# Mutating a minibinder against an NtrC family response regulator

The binder covers a mixed surface of helices and loops on a DNA-binding NtrC family response regulator from Acidobacteriota, where aliphatic side chains, threonines and prolines lie among lysines and histidines.

Target sequence: MNDRPEIRVFVVDDEKVIASTLTTILKHSGFAAVAFTNPLDALSAADEKTPDLLISDVVMPELSGIELAIQLKKKAPSCKVLLFSGQAATADLLASARKGGHDFSLLAKPIHPTDLLNAIRELKN

Starting binder, 63 residues: MRDKLEELIEALEKIVERRAKSESPEAIQQLKYLVSFMRSLKNSGDVSDEIYDSVAEVVADLQ

Computed backbone of the complex, before any changes:
Amino acid sequence: MNDRPEIRVFVVDDEKVIASTLTTILKHSGFAAVAFTNPLDALSAADEKTPDLLISDVVMPELSGIELAIQLKKKAPSCKVLLFSGQAATADLLASARKGGHDFSLLAKPIHPTDLLNAIRELKN
Amino acid sequence: MRDKLEELIEALEKIVERRAKSESPEAIQQLKYLVSFMRSLKNSGDVSDEIYDSVAEVVADLQ
Repeated sequence: MNDRPEIRVFVVDDEKVIASTLTTILKHSGFAAVAFTNPLDALSAADEKTPDLLISDVVMPELSGIELAIQLKKKAPSCKVLLFSGQAATADLLASARKGGHDFSLLAKPIHPTDLLNAIRELKN
Repeated sequence: MRDKLEELIEALEKIVERRAKSESPEAIQQLKYLVSFMRSLKNSGDVSDEIYDSVAEVVADLQ
């Protein structure tokens, strides 16, 4: 852990409790995780240094997690994306992203730490 | 002797109680997962200064 390159993770959720608790779990697991409650702030931070992984809520004020992911992948095509939602009814948004060539993984929140880490492990290039 | 890690976990538990009505059910459950995670780490002895400091920051932000 102390001699490996850290994977940079942006955690984005407009609910601070969710963003900060997920970020803590990731930091324990050896990730360089940073929390954002505003997706526009995450995009600005990516202009300075791109993340390797985006973990984002889908439904947020100002910019959805799907649109955030699409914009972020334009800046960093190798960035992996994991979306999470408390609502099953995001299918239309995911279908639109898929039509545009983006097939994002989705998990239900709340996310158990084990499920989060397993989902990250299962993300392929 | 009183364990600083146990005090920190108890502070998280009190935040769960205080915020149960003001936070979404998802946020409360996410916080409960953090409590359970921290207790598991305490039982295994796998709590670094980094994780302690990170959780302490969460507690300070949410009080």

Binder helix 2 runs along the target helix containing V17, T21, T24 and H28, and reaches target K109 to P113. Binder helix 3 meets target K16, V17, T24 and H28. Every structure and effect on binding described here comes from computation rather than experiment. Each variant mutates the parent, the best binder so far.

1. The bottom line on Y to F at position 33, D to L at 46 and D to F at 61 is much poorer predicted binding. Binder F33 keeps the contacts with target P110 to P113, and position 46 has little contact to lose. Binder F61 still touches target K16 but cannot form a salt bridge, a plausible cost that is not isolated here.

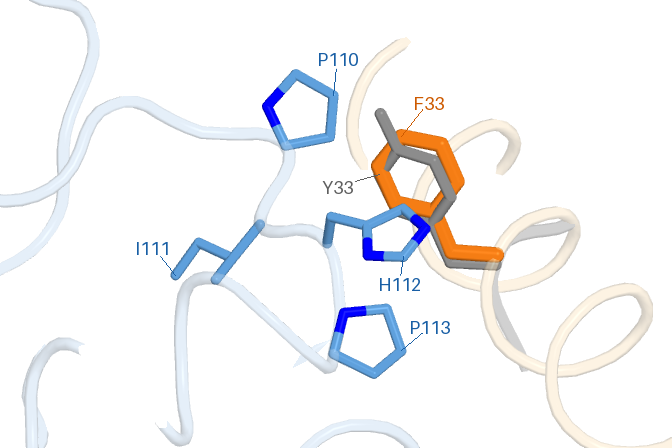
Y to F at position 33 beside target P110 to P113, with the old side chain gray, the new orange and target residues blue. In every panel, a dashed line is a polar contact in that particular model; the discussion ignores those that don't recur across predictions.

2. The predicted affinity of the variant with E to L at position 26 comes out ahead of the parent's. Leucine retains the contact with target K109 and adds P110, whose nonpolar ring probably suits it better than glutamate. Binder S48 also gains a backbone hydrogen bond to target H28. This variant becomes the parent.

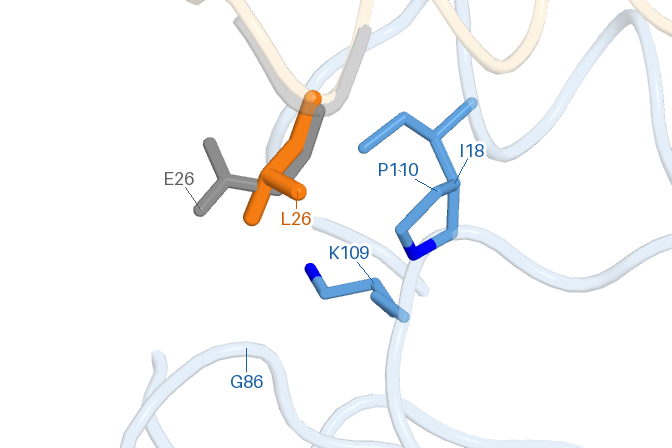
E to L at position 26, with target K109 and P110.

3. If L to H at position 31, L to I at 34 and F to M at 37 are introduced, the predicted verdict is severe impairment. In the parent, L34 and F37 together cover target T21, T24, I25, H28 and P113. The variant cannot be placed reliably on the target, so its contacts offer no explanation.

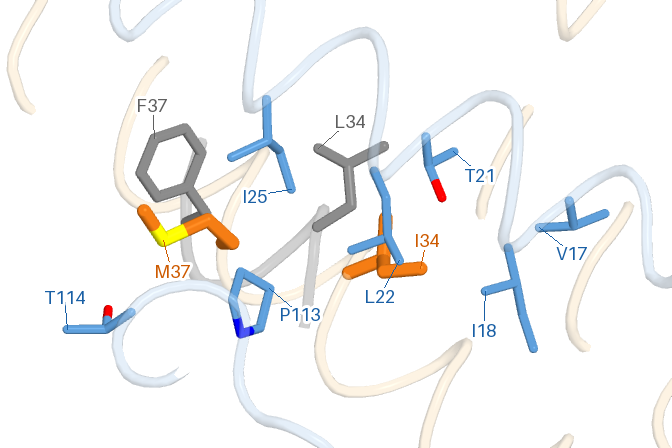
L to I at position 34 and F to M at 37, with target T21, I25 and P113.

4. For S to Q at position 24, L to I at 26 and L to V at 31, the computed result is poorer binding. Binder I26 preserves leucine's contacts and position 31 stays marginal, but Q24 loses serine's hydrogen bond to target E15. The longer side chain may fit this loop less well.

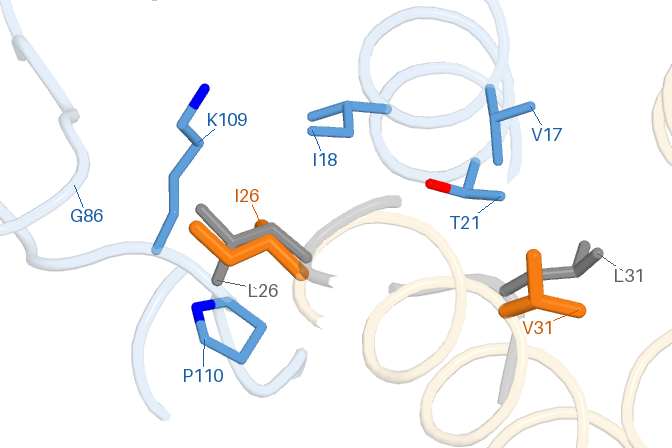
L to I at position 26 and L to V at 31, with target V17, K109 and P110.

5. With D to E at position 46, modelled affinity comes out about even. This loop residue goes from grazing target H28 to forming a backbone hydrogen bond with it, without evident benefit, and the parent stands.

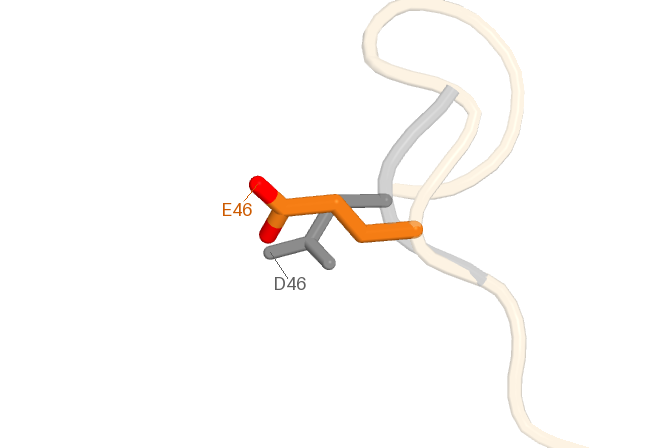
D to E at position 46, with no target residue near enough to draw.

6. Introducing L to P at position 26, L to I at 31 and L to D at 41 brings essentially no predicted change. Binder P26 and D41 give up packing against target K109 and H28, respectively. Closer contact of binder I31 with target V17, and of binder M38 and N43 with H28, may compensate.

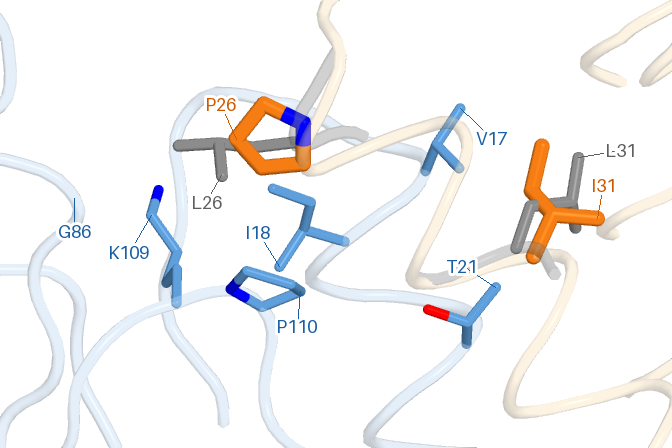
L to P at position 26 and L to I at 31, with target V17, I18 and P110.

7. The net result of L to Q at position 34, L to S at 41 and E to W at 50 is far weaker predicted binding. Binder S41 hydrogen-bonds to target H28 and W50 lies against target K27 and H28, but Q34 loses target I25. A polar amide is probably ill suited to that nonpolar neighbor.

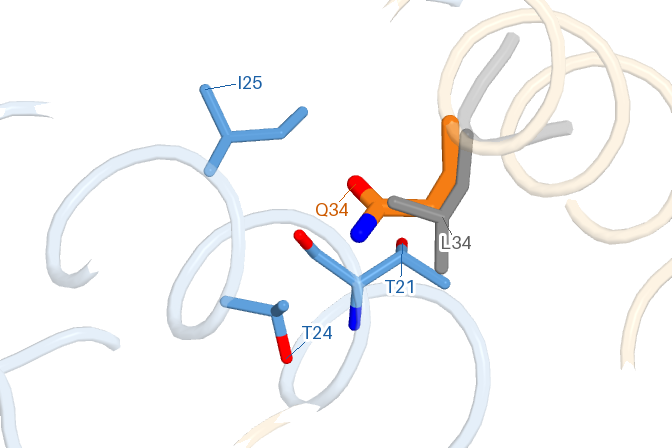
L to Q at position 34, with target T21, T24 and I25.

8. The variant with S to A at position 54 falls far behind the parent in computed affinity. Serine rests against target T24, whereas alanine only brushes T24 and K27. Binder Q30 also loses packing with target I111, and binder S48 its hydrogen bond, suggesting that the hydroxyl helps seat this parent.

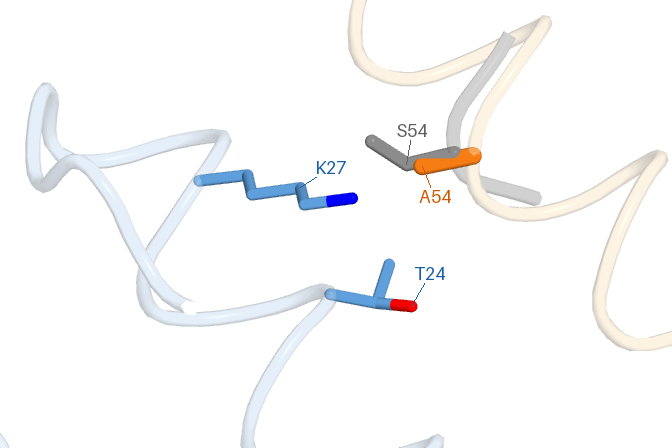
S to A at position 54, with target T24 and K27.

9. If A to Y at position 27, S to M at 48 and V to Q at 55 are introduced, binding is expected to suffer greatly. Binder Q55 gains hydrogen bonds to target T21 and T24, but M48 loses target H28 and Y27 trades target V17 for E15. The binder shifts, perhaps to accommodate the larger side chains, and its S24 no longer bonds to E15.

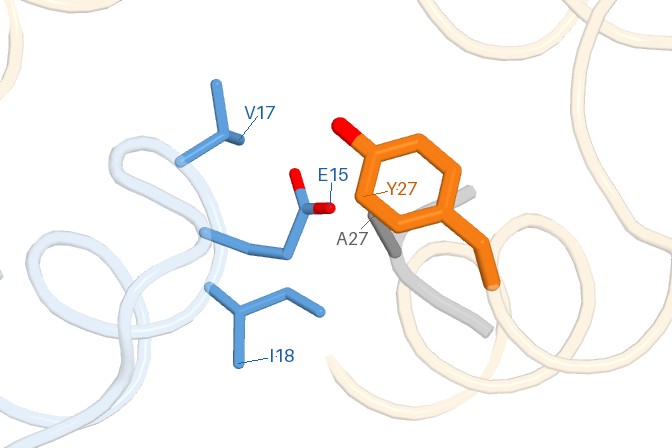
A to Y at position 27, with target E15, V17 and I18.

10. The bottom line on L to F at position 34, L to I at 41 and V to L at 58 is improved predicted binding. Binder F34 still covers target T21, T24 and I25, I41 keeps target H28, and L58 only skims target S20 and T21. The ring may fill its site better, and binder I51 gains target T24 and K27, but no single mutation can be credited. All three are carried forward.

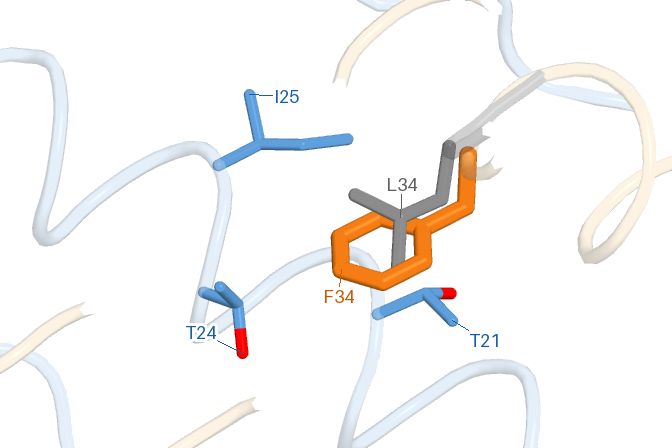
L to F at position 34, with target T21, T24 and I25.

11. Set against this new parent, S to A at position 54 comes out behind in predicted affinity. Contact with target T24 again fades, consistent with serine's hydroxyl suiting the neighboring threonine.

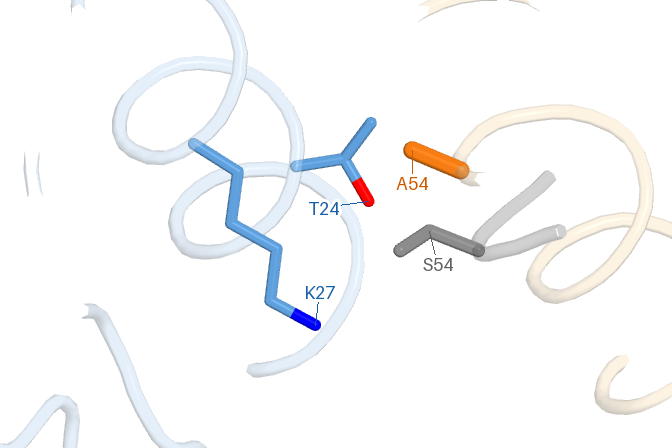
S to A at position 54, beside target T24 and K27.

12. With Y to M at position 33, N to D at 43 and S to A at 54, the computed verdict is impairment. Binder M33 keeps tyrosine's partners, and position 43 makes no steady contact either way. Alanine again loosens contact with target T24 and, given variant 11, is the likeliest cause.

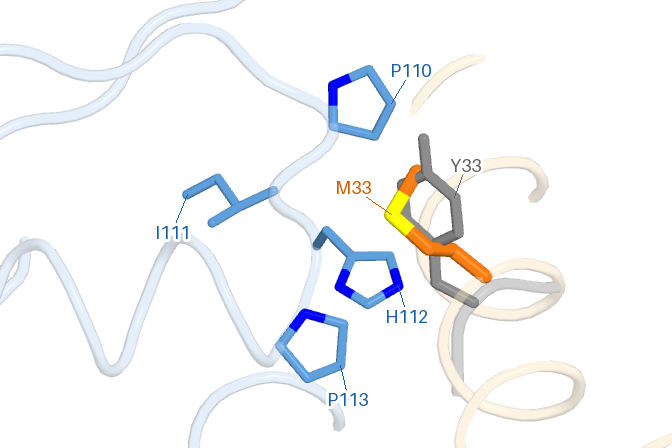
Y to M at position 33, with target P110 to P113.

13. Together, Y to M at position 33, E to L at 50 and I to T at 51 give stronger predicted binding. Binder M33 retains only target P110 and H112, while position 50 moves from target K27 to H28. Binder T51 gives up target T24 and K27 but adds a hydrogen bond to H28. Histidine accepts both packing and polar partners, which may explain the joint gain. All three mutations enter the parent.

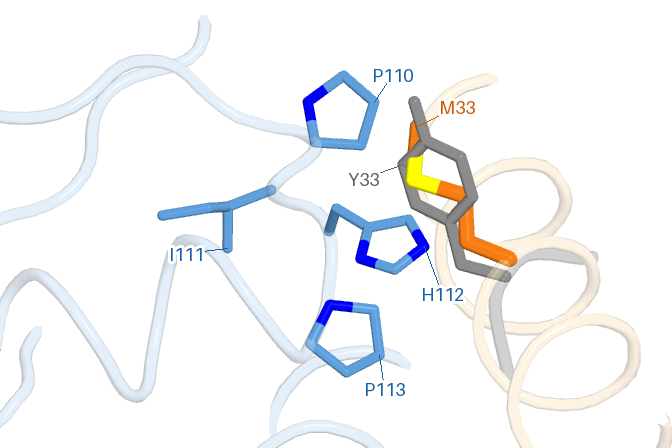
Y to M at position 33, beside target P110, I111, H112 and P113.

14. The modelled affinity for S to A at position 54 is about level with the parent's. Serine here contacts target K27 and H28, and alanine keeps K27. The hydroxyl seems to matter mainly when this position rests on target T24. The parent retains serine.

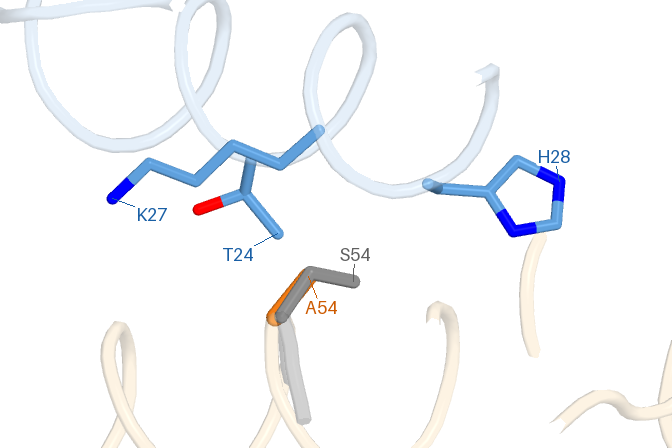
S to A at position 54, with target T24, K27 and H28.

15. If V to T at position 55 is introduced, little change in binding is predicted. Both similarly shaped residues scarcely reach target T24, which probably explains the tolerance. Valine stays.

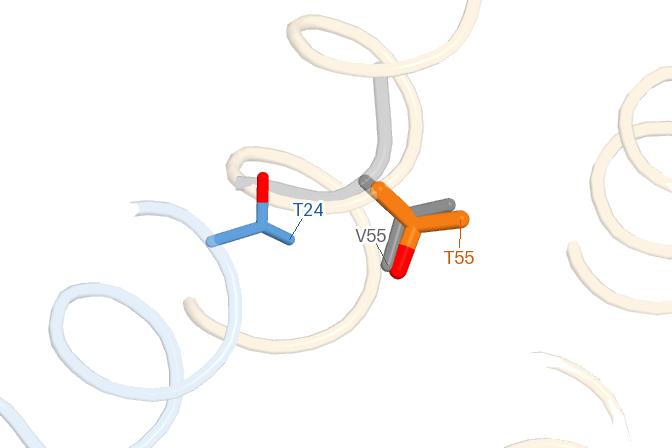
V to T at position 55, with target T24.

16. The outcome of L to A at position 26, L to A at 50 and V to T at 55 is much poorer predicted binding. The alanines lose packing against target P110 and H28, respectively. Since the threonine mutation is neutral alone, shortening one or both leucines is probably responsible.

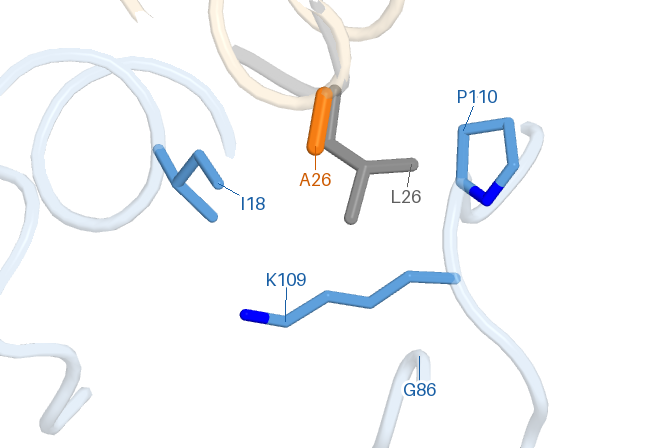
L to A at position 26, with target I18, K109 and P110.

Variant 13 is the best overall and is predicted to bind far better than the starting design. It carries L26, M33, F34, I41, L50, T51 and L58.

Final sequence: MRDKLEELIEALEKIVERRAKSESPLAIQQLKMFVSFMRSIKNSGDVSDLTYDSVAELVADLQ

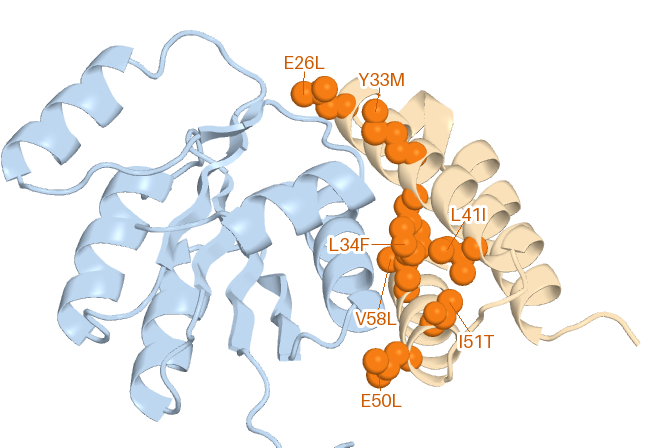
The final complex, with the target pale blue, the binder pale orange and side chains that differ from the start as orange spheres.

On binder helix 2, the predictions favor nonpolar coverage: leucine at position 26 against target P110, a large hydrophobic residue at 34 over target T21, T24 and I25, and M33 and F37 along target P110 to P113. Binder Q30, never mutated, hydrogen-bonds to the backbone of target I111. On helix 3, they favor leucine at 50 with threonine at 51 around target H28, and serine at 54 whenever it rests on target T24. Largely on the evidence of combined mutations, they also favor keeping binder S24 bonded to target E15 and binder D61 paired with target K16, while avoiding a polar residue at 34, added bulk at 27 and 55, and alanines at 26 and 50.